The target, a DNA-binding protein, had this sequence: MSENAQFDFKKAWLALTPDERERFAVEAGTTAHYIQTHLTGKRKMPGKRVMDGLYKASRARKWVRTKPELVTFFYS

The starting binder was a nanobody (VHH) with this sequence: QVQLVETGGGLVQPGGSLRLSCTASGFTLDDGWQNWVRQAPGKGLEWLSSINIEDGDILYADSVKGRFTISRDNAKNTLYLQMNSLQPDDTAVYFCAKQVDEPDGGVTIYWGQGTQVTVSS

The site comprised a target loop running from K44 to G47 and nearby helical residues, including Y34, K48, K67, P68, V71 and Y75. The binder's CDR3 lay along the loop and reached Y34 and Y75, its CDR1 and CDR2 met K48, and its framework covered P68, V71 and Y75. Residues are numbered sequentially along each chain, not by an antibody scheme. All structures and binding changes were computed rather than measured at the bench. Each variant was compared with its parent, the best design up to that point.

The first step combined G105->M and V107->W in CDR3, and predicted affinity fell sharply. In the parent, these residues formed backbone hydrogen bonds with the target loop, G105 with G47 and V107 with M45, and the valine also rested against M45. The variant could not be placed reliably on the target. Added bulk may have disturbed the close backbone pairing, but the effects of the two substitutions could not be separated.

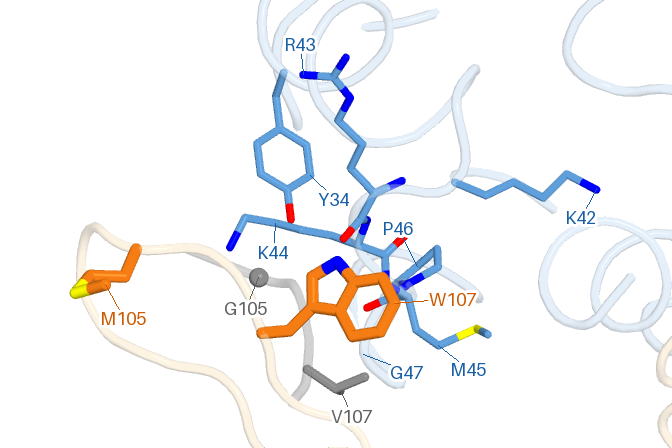
G105->M and V107->W are overlaid on the parent's pose, with old side chains in gray, new ones in orange, and target residues, including Y34, M45 and G47, in blue. Throughout, dashed lines are the polar contacts of just the one model drawn; the text follows the consensus of the predictions, so the two can differ.

D55->Q, in CDR2, was predicted to diminish binding greatly. The aspartate had formed a salt bridge with target K48, and no dependable binding arrangement emerged without it. Glutamine is polar but longer and uncharged, so the result suggested that a negative charge beside this lysine mattered.

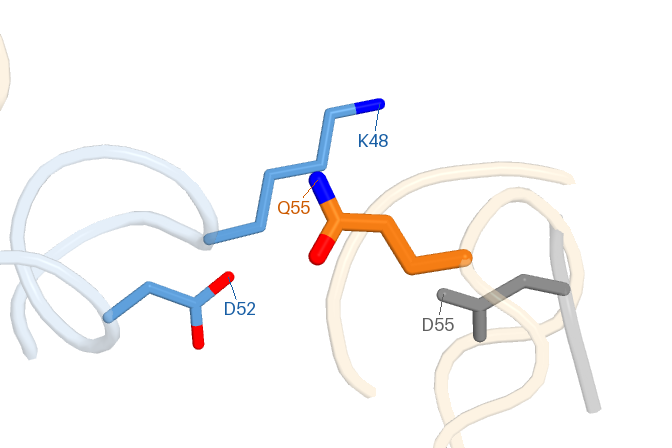
D55->Q is shown with target K48 and D52.

Pairing L59->I in CDR2 with G105->M in CDR3 gave a variant that ranked far lower. Binder L59 had lain against target K67 and P68, while G105 had bonded to the backbone of G47. The new complex was too uncertain to interpret. Isoleucine's branching near the backbone, methionine's added length, or both could have been responsible.

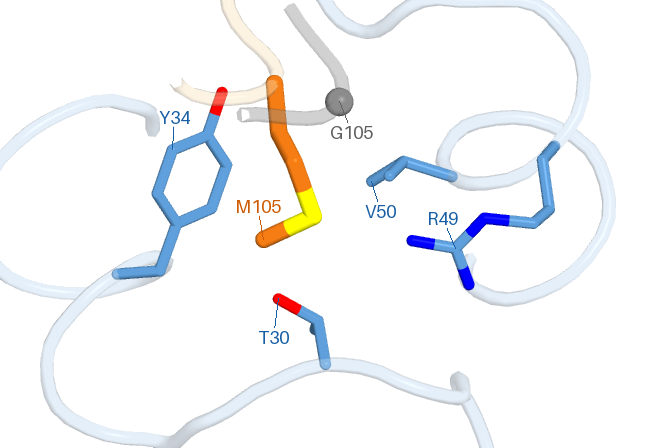
G105->M is shown among target T30, Y34, R49 and V50.

The CDR3 substitution I109->P was predicted to be strongly deleterious. Isoleucine had made nonpolar contact with target M45 and Y75, whereas the proline variant had no well-defined position on the target. Proline reaches less far, restricts the backbone and lacks an amide hydrogen, so it may have compromised both the packing and the shape of CDR3.

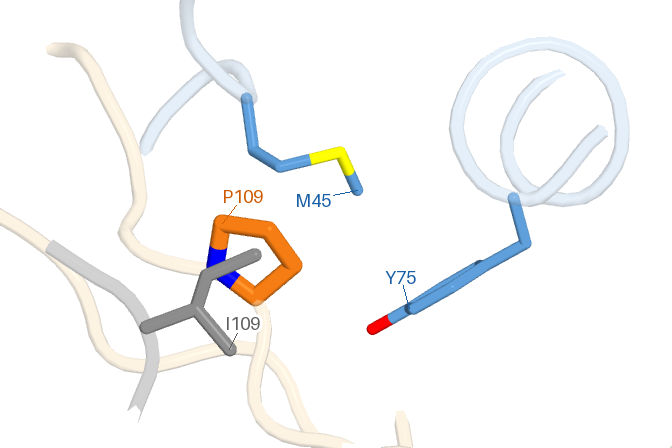
I109->P appears beside target M45 and Y75.

With V107->Y alone in CDR3, predicted affinity decreased steeply. The valine's packing and backbone bond with target M45 gave way to an unreliable model of the complex. A likely explanation was that compact, β-branched valine, which favors an extended backbone, suited the pairing with the target loop better than a large aromatic residue did.

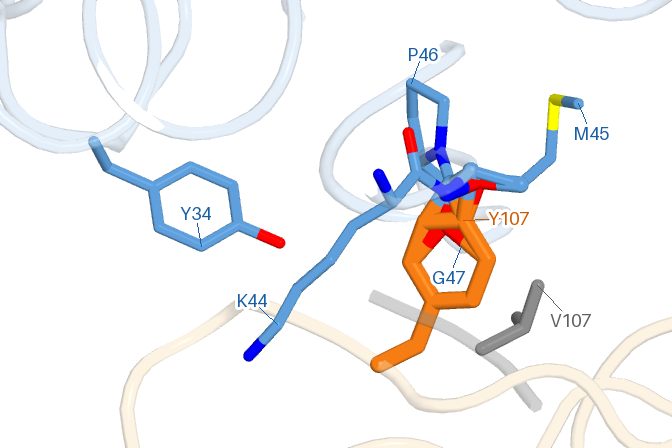
V107->Y is drawn with target Y34 and the loop from K44 to G47.

The next step changed adjacent CDR3 residues, G105->L and G106->Y, and the variant ranked far below the parent. The glycines had contributed backbone hydrogen bonds to target G47 and Y34, respectively, and no trustworthy contacts could be assigned to their replacements. Glycine permits turns and close approaches that other residues resist, and at least one of these positions may have needed that freedom.

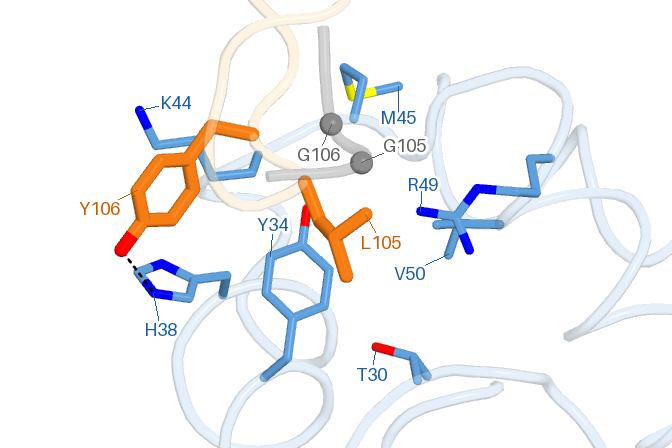
G105->L and G106->Y are shown with target residues including T30, Y34, K44 and M45.

I109->F, in CDR3, was predicted to diminish binding severely. The isoleucine had fitted against target M45 and Y75, but the phenylalanine variant found no convincing fit. Since phenylalanine is also nonpolar, the position appeared to depend on side-chain size and shape as well as hydrophobicity.

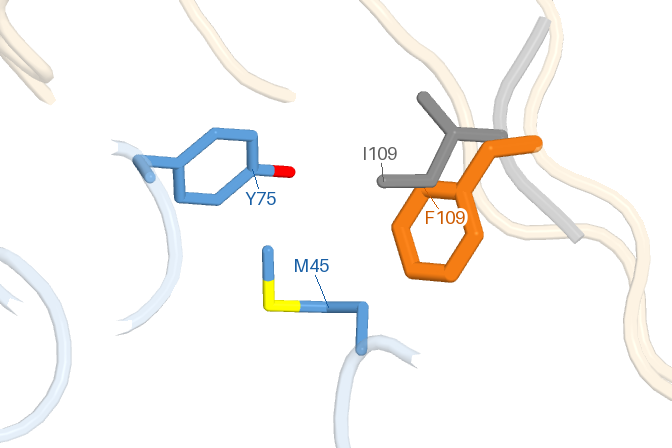
I109->F is superimposed on the parent's pose beside target M45 and Y75.

D57->E, in CDR2, was predicted to boost binding. The aspartate had formed a salt bridge with target K48, and glutamate kept that interaction while also bridging to K67. Its additional methylene group probably let the carboxylate reach both lysines, a benefit that seemed to outweigh its proximity to the like-charged target D52. This variant replaced the starting design as the parent.

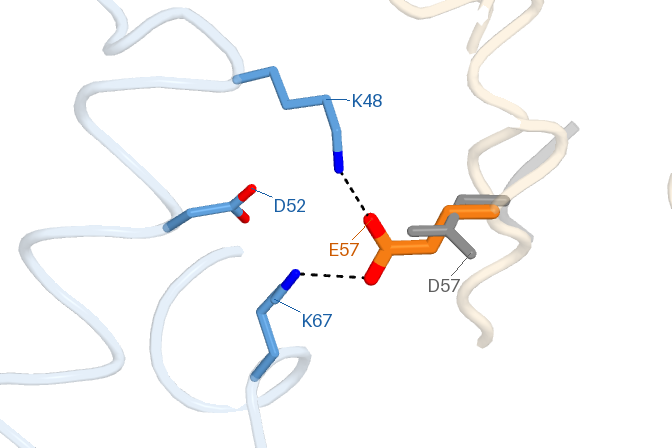
D57->E is shown with target K48, D52 and K67.

The same substitution in CDR3, D101->E, was predicted to be neutral. Aspartate had only grazed target G47 and K48, whereas glutamate lay against G47 and hydrogen-bonded to the backbone of K48. The added contacts brought no clear advantage, perhaps because ordering a longer side chain carries a cost of its own. The parent kept D101.

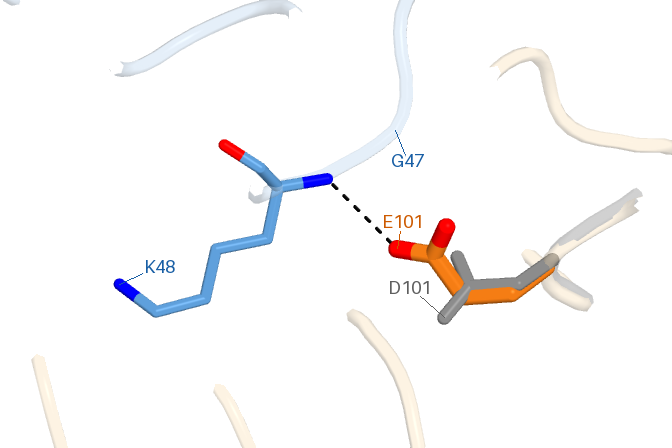
D101->E appears next to target G47 and K48.

When G106->I was made in CDR3, predicted affinity fell substantially. The glycine backbone had hydrogen-bonded to target Y34, and the isoleucine variant could not be positioned with any certainty. This single substitution, consistent with the earlier pair containing tyrosine here, suggested that position 106 had little room for a large side chain or needed glycine's backbone flexibility.

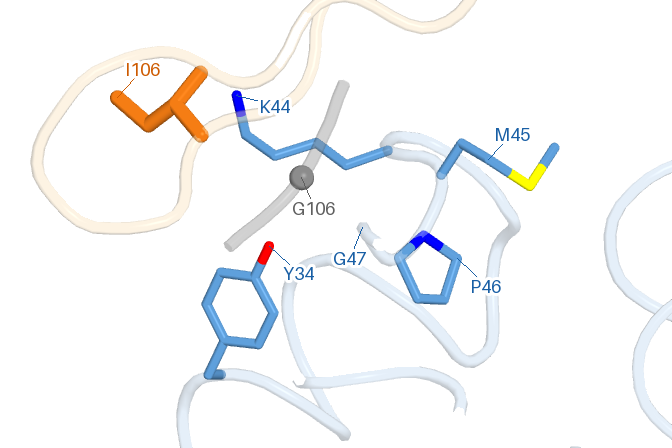
G106->I is shown with target Y34 and residues K44 to G47.

Together, the CDR3 substitutions G105->N and V107->K were predicted to be highly deleterious. Asparagine lost the backbone bond to target G47 and merely brushed Y34. Lysine preserved the backbone bond to target M45, but leaned on G47 where valine had leaned on M45.

The disturbance spread to other binder residues. D104 lost its packing and backbone hydrogen bond with target Y34, Q99 shifted its hydrogen bond from target Y75 to the backbone of P46, and I109 gained contact with Y75. CDR3 thus appeared to have settled into a less favorable arrangement, although neither substitution could be blamed individually.

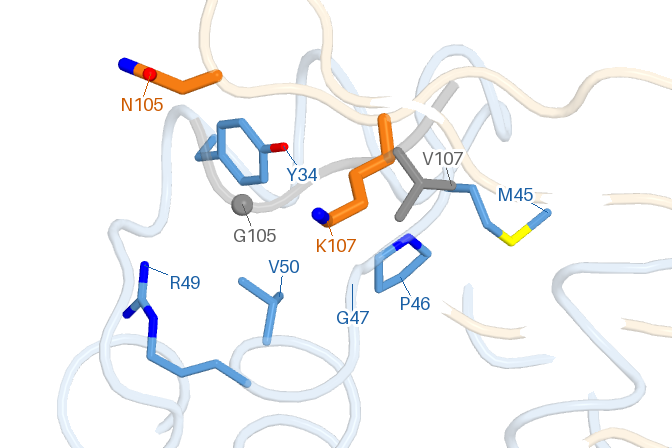
G105->N and V107->K are drawn with target residues including Y34, M45, P46 and G47.

The CDR2 variant L59->N ranked lower than the parent. Leucine had sat against target K67 and P68, which asparagine scarcely reached. A proline ring and the hydrocarbon portion of a lysine offer a nonpolar surface, and the small polar amide was probably a poorer partner for it.

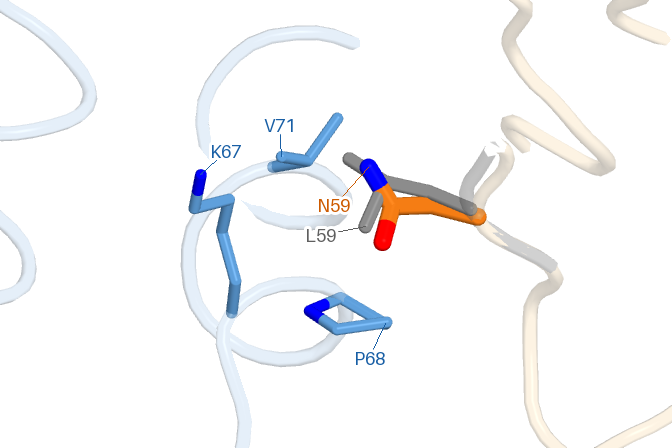
L59->N is shown near target K67, P68 and V71.

I109->Y, in CDR3, caused a large decrease in predicted affinity. In this parent the isoleucine packed against target M45, and the tyrosine variant yielded no credible bound structure. Like phenylalanine before it, the flat, bulky ring seemed ill suited to a space occupied by a branched aliphatic side chain.

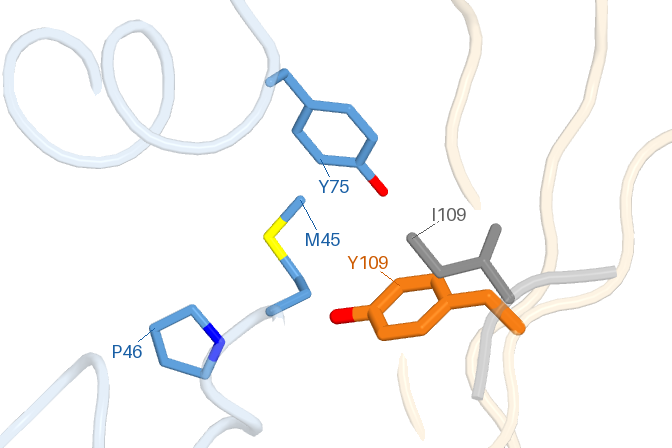
I109->Y is laid over the parent's pose with target M45, P46 and Y75.

D104->E, also in CDR3, was predicted to diminish binding markedly. Aspartate had formed a salt bridge with target K44, packed against K44 and Y34, and hydrogen-bonded through its backbone to Y34. Glutamate retained only the salt bridge, while binder E102 also paired with K44. Charge alone was therefore insufficient, and the shorter side chain probably allowed CDR3 to sit close to Y34. The same lengthening had now been predicted to help at position 57, make no clear difference at 101 and do harm at 104.

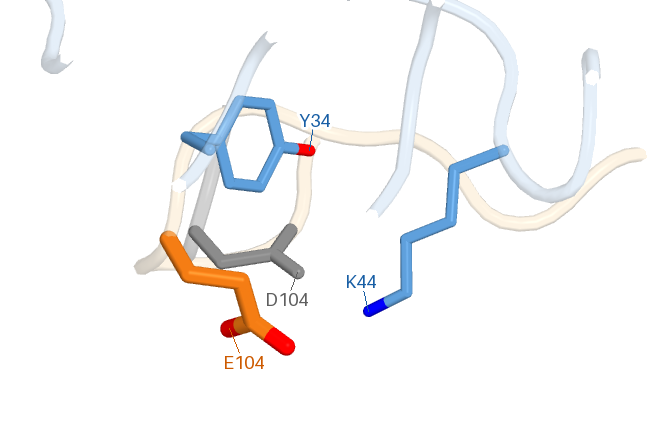
D104->E appears with target Y34 and K44.

The following step combined W33->D in CDR1 with G105->W in CDR3, and predicted affinity rose. The tryptophan at 33 had lain against target K48, whereas the aspartate made only marginal contact with it. The new tryptophan at 105 kept the backbone bond to target G47 and added packing against T30, Y34 and V50, although binder D104 lost its own packing on Y34. Position 105 could thus accommodate a large residue in this setting, but this comparison alone could not apportion the gain. Both substitutions passed into the new parent.

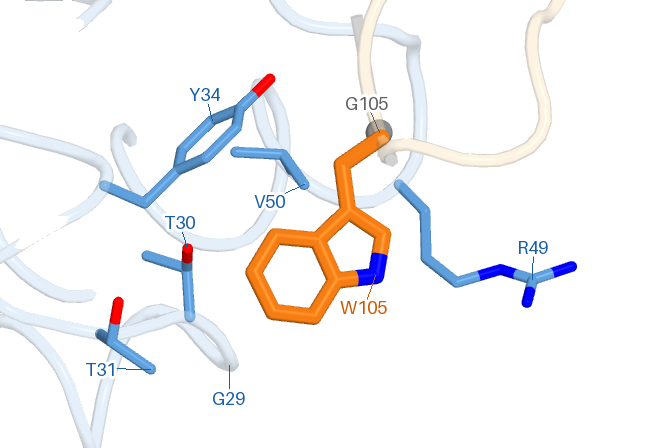
G105->W is shown among target residues including T30, Y34 and V50.

D33->E, in CDR1, left predicted affinity essentially unchanged. Both acidic residues remained at the fringe of target K48, so the extra length created no closer interaction. The parent retained D33.

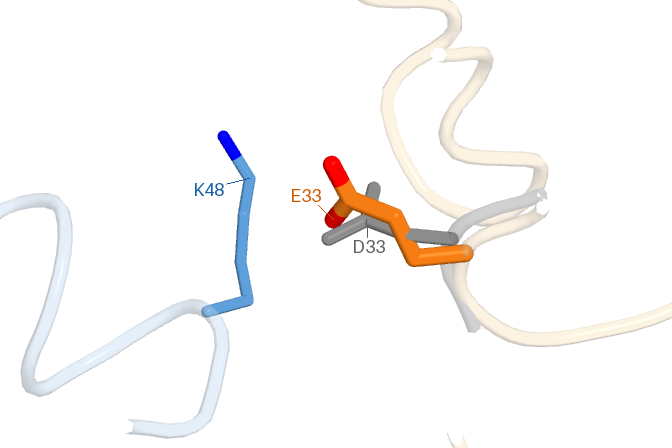
D33->E is drawn beside target K48.

The CDR2 variant N52->W ranked much lower. Asparagine had nestled against target K48, and with tryptophan the binding mode became uncertain. The large indole may have crowded the lysine and disrupted its salt bridges with binder D55 and E57.

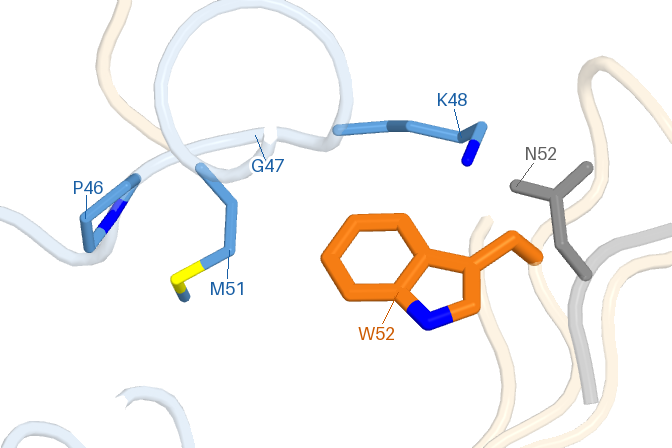
N52->W is shown with target P46, G47, K48 and M51.

W105->G, which restored the original CDR3 residue, was predicted to be beneficial. Glycine gave up the packing against target T30, Y34 and V50 but kept the backbone bond to G47. The contacts did not explain the improvement, though glycine may have relieved strain in the loop, and the substitution was retained.

This step also isolated W33->D, now the only difference from the earlier, lower-ranked D57->E parent. The gain from the double substitution could therefore be assigned to position 33. Because aspartate hardly contacted target K48, it may have acted through longer-range attraction or simply by removing a bulky neighbor of the lysine, and either explanation would also fit glutamate.

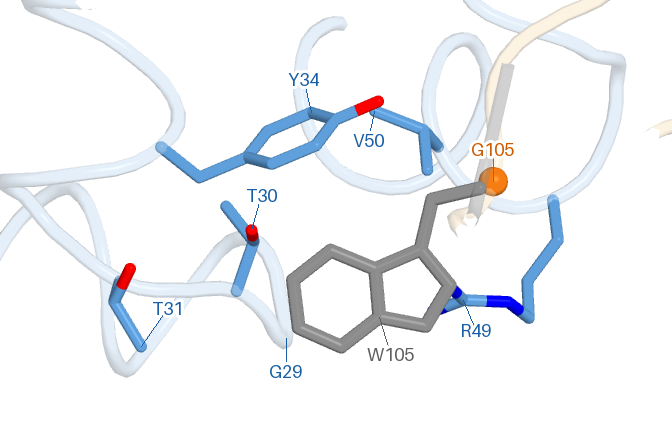
W105->G appears with target residues including T30, Y34 and V50.

The best design overall carried W33->D and D57->E, ranked far higher than the starting nanobody, and had a confidently predicted interface. Its sequence was: QVQLVETGGGLVQPGGSLRLSCTASGFTLDDGDQNWVRQAPGKGLEWLSSINIEDGEILYADSVKGRFTISRDNAKNTLYLQMNSLQPDDTAVYFCAKQVDEPDGGVTIYWGQGTQVTVSS

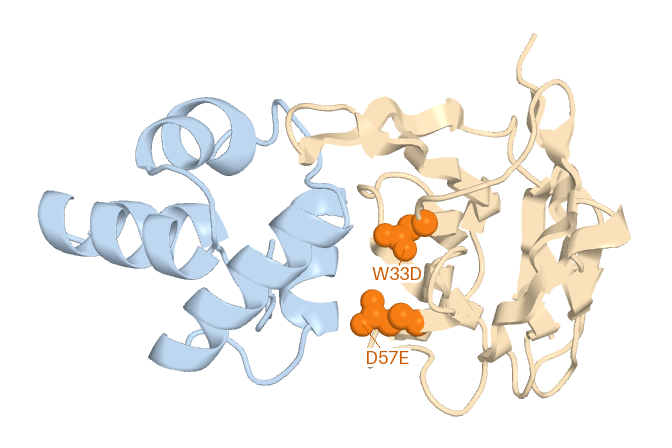
The whole final complex is shown with the target in pale blue, the binder in pale orange, and the side chains from W33->D and D57->E as orange spheres.

Taken together, the predictions favored an acidic, uncrowded binder surface around target K48. This meant aspartate at 55, glutamate at 57 to reach K67 as well, a small asparagine at 52, and either acidic residue at 33. Tryptophan at 33 or 52 and neutral glutamine at 55 were disfavored.

Along the target loop and Y34, they favored a compact CDR3 held by backbone hydrogen bonds, with aspartate at 104 beside target K44, glycines at 105 and 106, and valine at 107 against M45. A longer acid at 104 or a large side chain at 106 or 107 carried a heavy predicted cost, and even the extra packing of tryptophan at 105 ranked below glycine.

On the nonpolar surfaces, the preferred binder residues were leucine at 59, against target K67 and P68, and isoleucine at 109, against M45 and Y75. Binder N35, V37, W47, Q99 and W111 completed the modelled surroundings of Y75, although none was varied. Here the predictions favored keeping the aliphatic side chains, and avoiding a small polar residue at 59 and proline or aromatic rings at 109.